Side-chain swaps in a minibinder against a Sphingomonas GAF domain protein

The target was a GAF domain-containing protein from Sphingomonas, with this sequence: MLDARADPVLVDLVDQARRKFGTGMAAVSVLSRDWEYLIAAAGVTSRTYSRRMSLCGHAIMTPRAVFCVEDARADPRFADNPVLIDGGQVRFYAGAPLVDADTLPLGTFCVFDRIPRNDFGAYERMQLQQMSEAVMIRLAERRQALS

The starting minibinder was: SKKLKEKLLIINYILQILDKYDQGVNADIVVRKVDRYYENLLEAISGIKNGEEWKKELIEIFDNPDLSSEEKIKKLKKLFKKVKKEIEKELKEQ

Structure prediction before any mutation:
Amino acid sequence: MLDARADPVLVDLVDQARRKFGTGMAAVSVLSRDWEYLIAAAGVTSRTYSRRMSLCGHAIMTPRAVFCVEDARADPRFADNPVLIDGGQVRFYAGAPLVDADTLPLGTFCVFDRIPRNDFGAYERMQLQQMSEAVMIRLAERRQALS
Amino acid sequence: SKKLKEKLLIINYILQILDKYDQGVNADIVVRKVDRYYENLLEAISGIKNGEEWKKELIEIFDNPDLSSEEKIKKLKKLFKKVKKEIEKELKEQ
């Protein structure tokens, strides 16, 4: 019952991305100043992470691109500070920034894995960006429903 | 090759977005949607004949503050039709 507050449309989009790209994990993440929250996720049990140790924090700095790390163990940005999820190192990450009308990105729509991937090229990145637009539409609907 | 076919799929999707203007979608919305794919487009144009010239043209269209969104759409359509033709030509020469 008890991700009952997770939005079922967002959960479905996360499940679709995980299946489409064949990754172990996927999520909609949002950022505050200090924290990352996975407001919908598949393949992950913990939902709150420090922003300092966040791949999502890197992804939002490039709002016109999907941030993609083929292997975090081989990436100088992360080699000395591995990102751990449920006790396992994240090796592959692709995050599409959640962009709303030229404002700062709210977070990311992402897929990630404990194995490296070198098959996430321009077309796969475009597909993830397309799905992130559906995530943004749903987030906008939720905000309207709350007002 | 597979890479050229993927470039063609990217360009075709962007032309579909641009065509939404002709279907009544607000020009600013259309341009912002294309802008989300800016880096994908630079990558898709890379490695084809005239690709470096066309990348410069893409940058100039997006960075020109004097162009309206309607003008950007017209210029982007013209540009990506040329890119599409070149990719199709290179696919046939395989």

All structures and effects on binding described here were inferred by computation, not observed in experiments.

Under Y38L, in the binder's second helix, predicted affinity for the target went down. Tyr38 had rested against the target's Arg64, and with leucine the complex could not be modelled reliably. A flat ring may suit the face of that arginine better than a shorter, branched side chain.

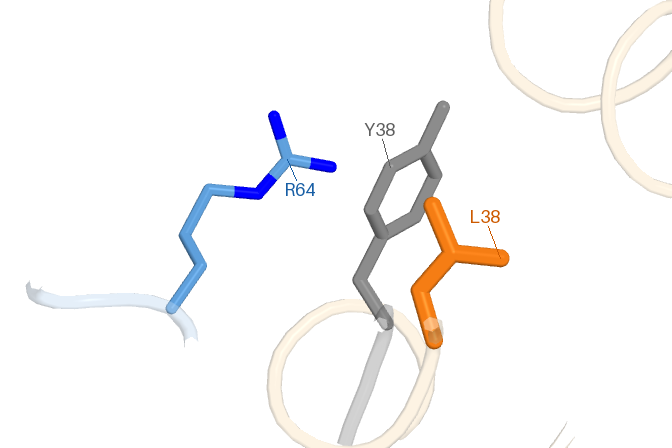
Y38L beside the target's Arg64, with the old side chain in gray, the new one in orange and the target residue in blue. Each close-up shows one of several predicted models, with close polar atoms joined by dashes; some don't hold up in repeat predictions, and the text doesn't count them.

The complex bearing N40M, also in helix 2, was predicted to be far tighter than the starting one. Asn40 had touched the target's Met126 and hydrogen-bonded to its Gln129. Methionine lay against both and also reached Ala122 and Arg125 on the same target helix. This broader nonpolar contact apparently outweighed the loss of that hydrogen bond and of the polar links from binder Arg36 to target Gln129 and Glu133. The variant became the incumbent.

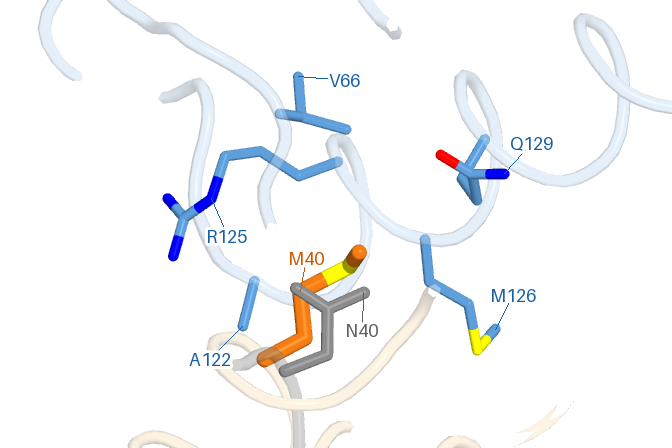
N40M among the target's Val66, Ala122, Arg125, Met126 and Gln129.

For R36E, the computed call was that binding fell sharply. The binder's Arg36 had leaned on the target's Val99. Glutamate gave that up and hydrogen-bonded to target Gln129, but it sat close to target Glu133, and repulsion between the carboxylates probably cost more than the bond returned.

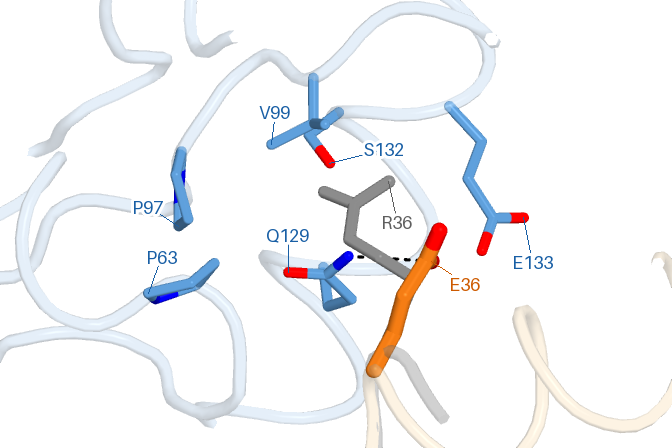
R36E with the target's Pro63, Val99, Gln129 and Glu133.

Had E39Y and M40W gone ahead together, the incumbent would have been much the better predicted binder. The binder's Glu39 had made a main-chain hydrogen bond with target Arg64 and touched the adjacent Ala65, while its Met40 lay along the target helix. No dependable placement emerged for the variant. Two bulky rings may have crowded the site, but neither swap could be blamed alone.

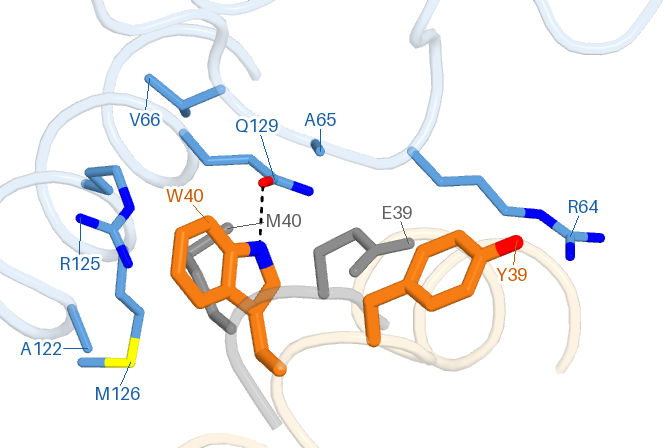
E39Y and M40W with the target's Arg64, Ala65, Arg125 and Met126.

Under Y13K, in helix 1, modelled affinity dropped steeply. Lysine still reached the target's Met126 and Gln130, as tyrosine had, but a thin, charged chain was probably a poor substitute for a ring against methionine. Nearby, binder Tyr37 lost touch with target Gln130, and binder Lys33 lost its salt bridge to target Glu133.

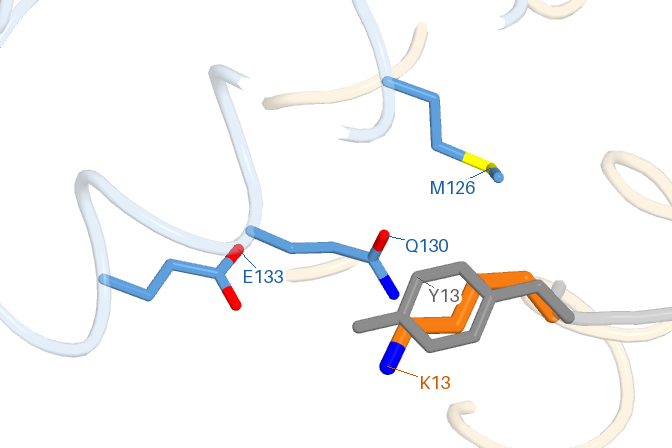
Y13K beside the target's Met126, Gln130 and Glu133.

The complex bearing E6Y was predicted to be looser than the incumbent's. Glu6, in the binder's first helix, had sat against the target's Tyr123 and near its Glu124. Tyrosine kept the contact and removed the like-charge pairing, which might have been expected to help. The salt bridge from binder Lys33 disappeared again, but the local contacts did not explain the decline.

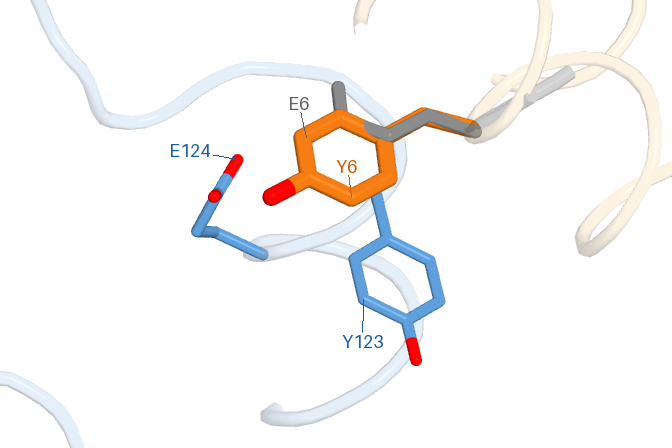
E6Y beside the target's Tyr123 and Glu124.

For E6D with E39R, the call was a large fall in predicted binding. The variant had no trustworthy bound arrangement, so its contacts were unknown. Aspartate may have been too short to cover target Tyr123, and arginine would have brought positive charge near target Arg64, but the effects could not be separated.

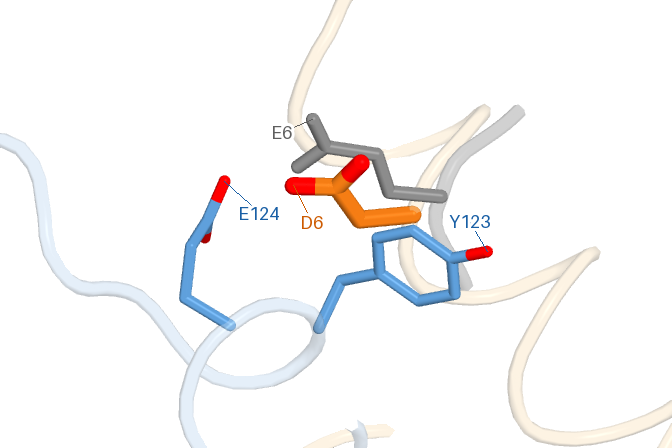
E6D beside the target's Tyr123 and Glu124.

Had Y13E been adopted, the incumbent would have been the stronger predicted binder by a wide margin. Where tyrosine had covered the target's Met126 and Gln130, glutamate left the docking uncertain. Since both charges had now fared badly here, the likelier cause was the loss of a large, uncharged ring.

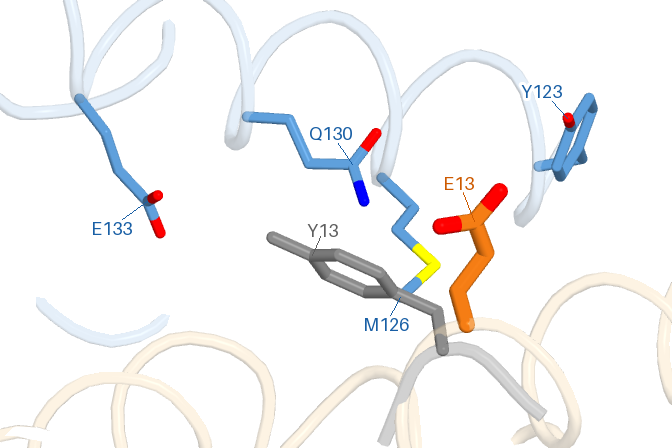
Y13E with the target's Tyr123, Met126, Gln130 and Glu133.

Under E39L and M40L together, computed affinity fell a long way. The binder's Leu39 touched target Arg64 but lacked the main-chain hydrogen bond to it and the contact with target Ala65. Its Leu40 kept the target's Ala122, Arg125 and Met126 but no longer reached Gln129. Hydrophobicity alone seemed insufficient at this pair of positions, though either swap could have done the damage.

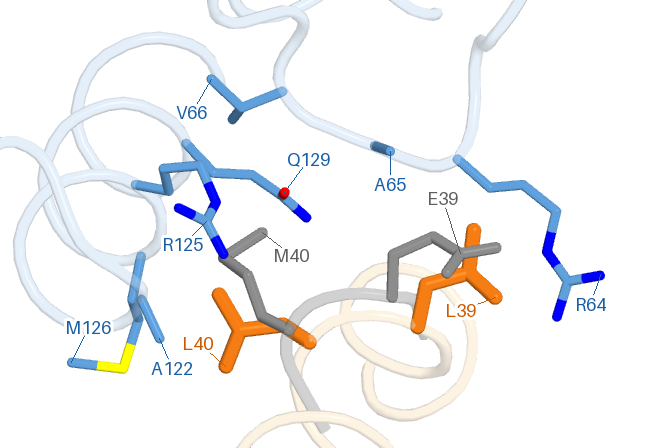
E39L and M40L with the target's Arg64, Ala65, Ala122, Arg125, Met126 and Gln129.

The complex bearing Y37F, in helix 2, was expected to be looser than the incumbent's. Tyr37 had spread across the target's Met126, Gln129, Gln130 and Glu133, hydrogen-bonding to the last. Phenylalanine retained only Met126 and Gln129, which suggested that the hydroxyl both supplied a bond and held the ring in place.

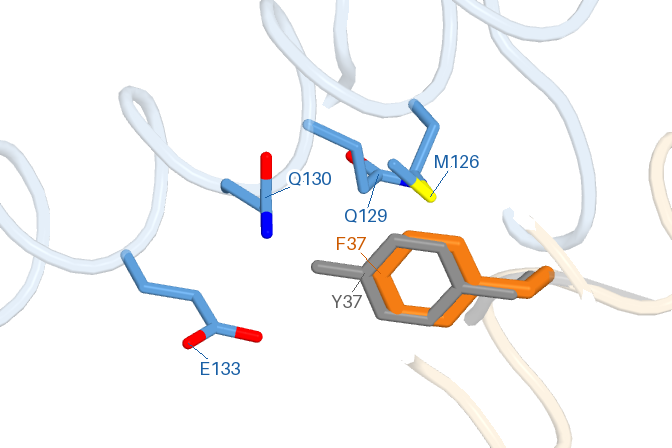
Y37F against the target's Met126, Gln129, Gln130 and Glu133.

For V83A, the computed call was that binding went up. This position lay in the binder's fourth helix, and neither valine nor alanine made lasting contact with the target. Binder Arg36 gained a hydrogen bond to the backbone of target Pro63, perhaps through a shift in how the binder's helices settled, but no direct contact explained the gain. V83A joined N40M in the incumbent.

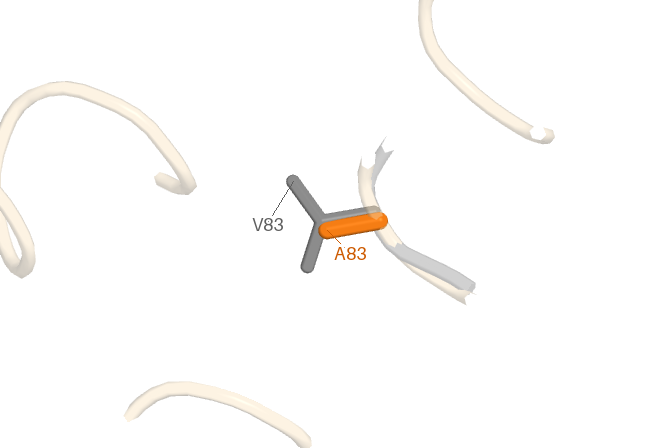
V83A, with no target residue near enough to be drawn.

Had Y13F and Y37F gone ahead together, the incumbent would have remained far ahead in predicted binding. Both tyrosines had lain against the target's Met126 and Gln130, and without their hydroxyls the binder could not be placed with any certainty. Losing the bond to target Glu133 plausibly contributed, as with Y37F alone, but the share due to Y13F was unresolved.

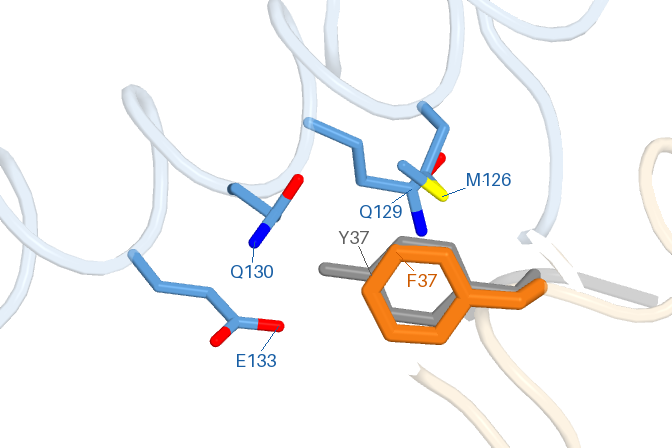
Y37F with the target's Met126, Gln129, Gln130 and Glu133.

Under R32F, in helix 2, predicted affinity held about steady. Arg32 had only grazed the target's Asp102, whereas phenylalanine settled onto the target loop at Val99, Asp100 and Ala101. The salt bridge from binder Lys33 to target Glu133 was lost, possibly offsetting the new packing. The swap was not kept.

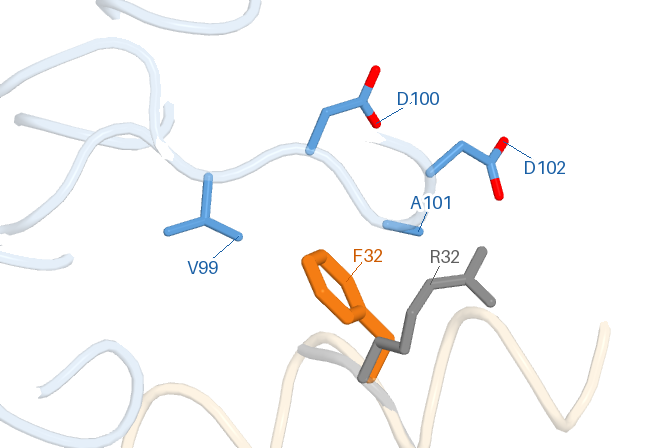
R32F beside the target's Val99, Asp100, Ala101 and Asp102.

The complex bearing R32L was modelled as far looser than the incumbent's. Leucine found no stable contact with the target, and binder Arg36 lost its hold on the target's Pro97 backbone and Gln129. Leucine may have given up what arginine offered without supplying the loop packing that compensated in the phenylalanine variant.

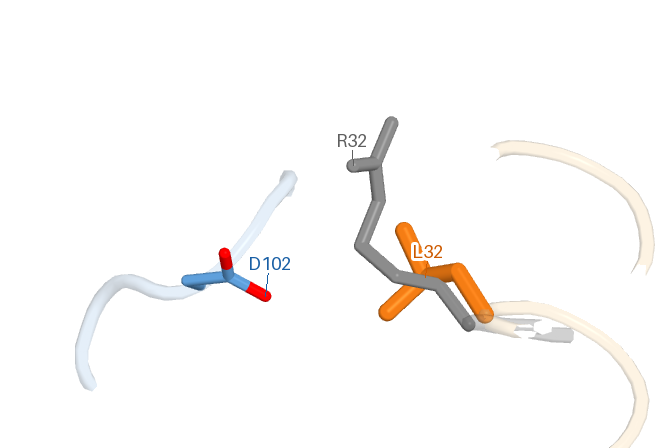
R32L near the target's Asp102.

For K33N, the call was essentially flat predicted binding, and the incumbent stayed. Asparagine dropped the salt bridge to target Glu133, but binder Arg36 took it over, leaving the target's Pro63 and Val99. Lysine therefore seemed dispensable here, at least when a neighbour could stand in.

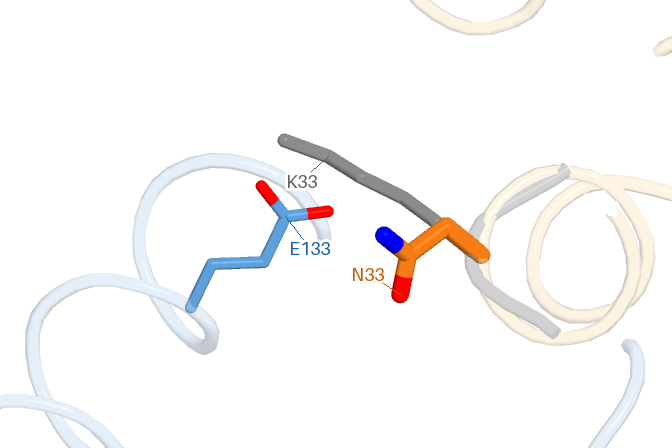
K33N near the target's Glu133.

When R32F and D35E went ahead together, the incumbent was far outperformed in predicted binding. The binder's Phe32 again covered the target's Val99, Asp100 and Ala101, and its Glu35 kept the packing and salt bridge that aspartate had made with target Arg64. Binder Glu39 gained a salt bridge to target Arg125, while binder Arg36 lost hydrogen bonds to target Pro97 and Gln129. Because R32F alone had been neutral, the gain needed D35E, acting either by itself or with the ring. The extra methylene may have let the helix engage both target loops more comfortably. Both swaps entered the incumbent.

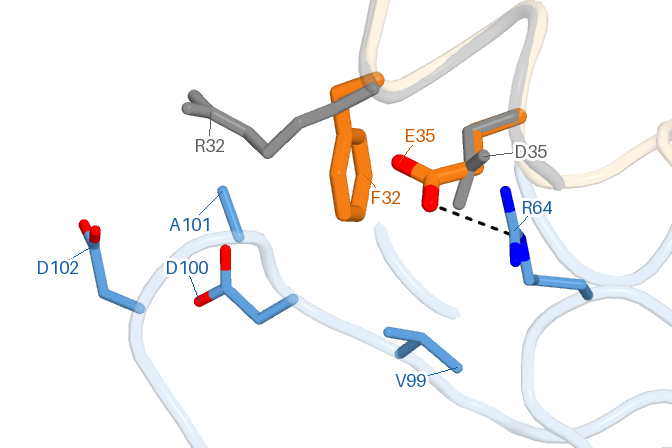
R32F and D35E with the target's Arg64, Val99, Asp100 and Ala101.

Under Y37F on this new background, computed affinity dropped sharply. The ring still met the target's Met126, Gln129 and Gln130 but lost all contact with Glu133, and binder Glu39 lost its bridge to target Arg125. Binder Arg36 gained hydrogen bonds to target Pro97 and Gln129, which apparently could not replace the tyrosine hydroxyl.

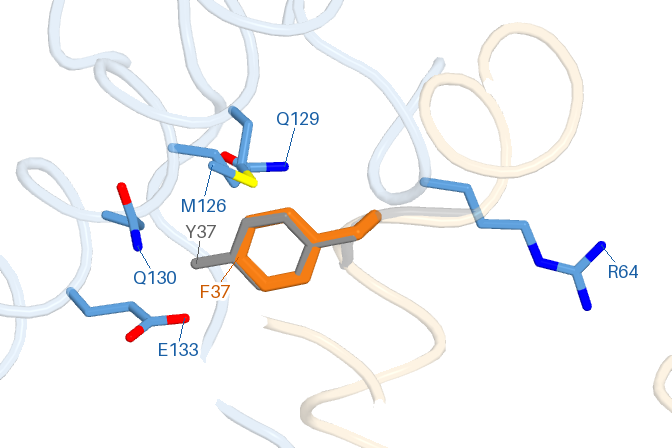
Y37F with the target's Arg64, Met126, Gln129, Gln130 and Glu133.

The complex bearing Y38L on the same background was predicted to be far looser than the incumbent's. Leucine failed to maintain tyrosine's contact with target Arg64, and binder Glu39 lost its main-chain bond to that residue. Binder Arg36 gained the same bonds as in the previous variant, again without rescue. The ring probably helped to hold the target's Arg64 loop against helix 2.

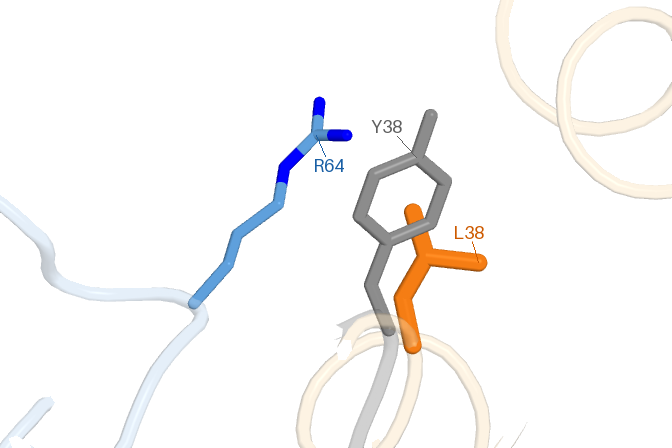
Y38L next to the target's Arg64.

The best design overall carried N40M, V83A, R32F and D35E. It was predicted to bind far better than the start, with a confidently modelled interface, and its sequence was: SKKLKEKLLIINYILQILDKYDQGVNADIVVFKVERYYEMLLEAISGIKNGEEWKKELIEIFDNPDLSSEEKIKKLKKLFKKAKKEIEKELKEQ

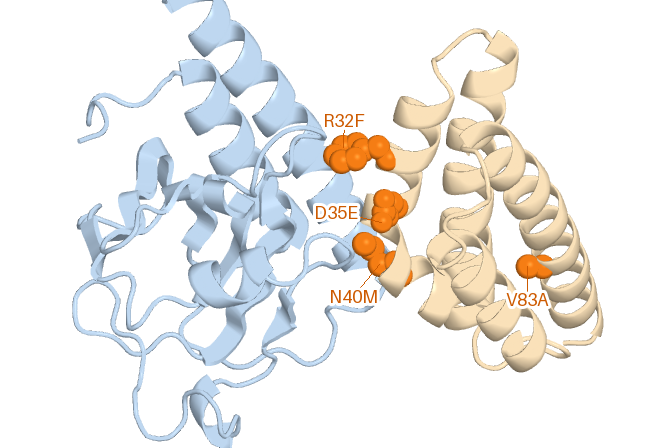
The whole final complex, with the target in pale blue, the binder in pale orange and the side chains changed by R32F, D35E, N40M and V83A as orange spheres.

Against the target helix running from Ala122 to Glu133, the predictions favored a long, flexible, nonpolar methionine at binder position 40, a tyrosine at 37 whose hydroxyl could reach target Glu133, and a tyrosine at 13 over target Met126 and Gln130. The binder's Glu6, Leu9 and Ile10 gathered around target Tyr123, and its Glu43 paired with target Arg125, although positions 9, 10 and 43 were never varied.

At the target's Arg64 loop, the predictions favored the binder's Tyr38 ring flanked by the acids Glu35 and Glu39, the latter also reaching target Arg125. At the target's Val99 loop they favored arginine at binder position 36 and phenylalanine at 32, though that ring accompanied a gain only when paired with Glu35. Away from the interface, alanine was preferred to valine at binder position 83.

The binder changes that the predictions disfavored were a charge at 13, an acid at 36, tyrosine at 6, leucine at 32 or 38, and removal of the hydroxyl at 37. Every variant that replaced the binder's Glu39 or Met40 also did far worse, but those swaps were only tried in pairs, so their individual costs remained unknown.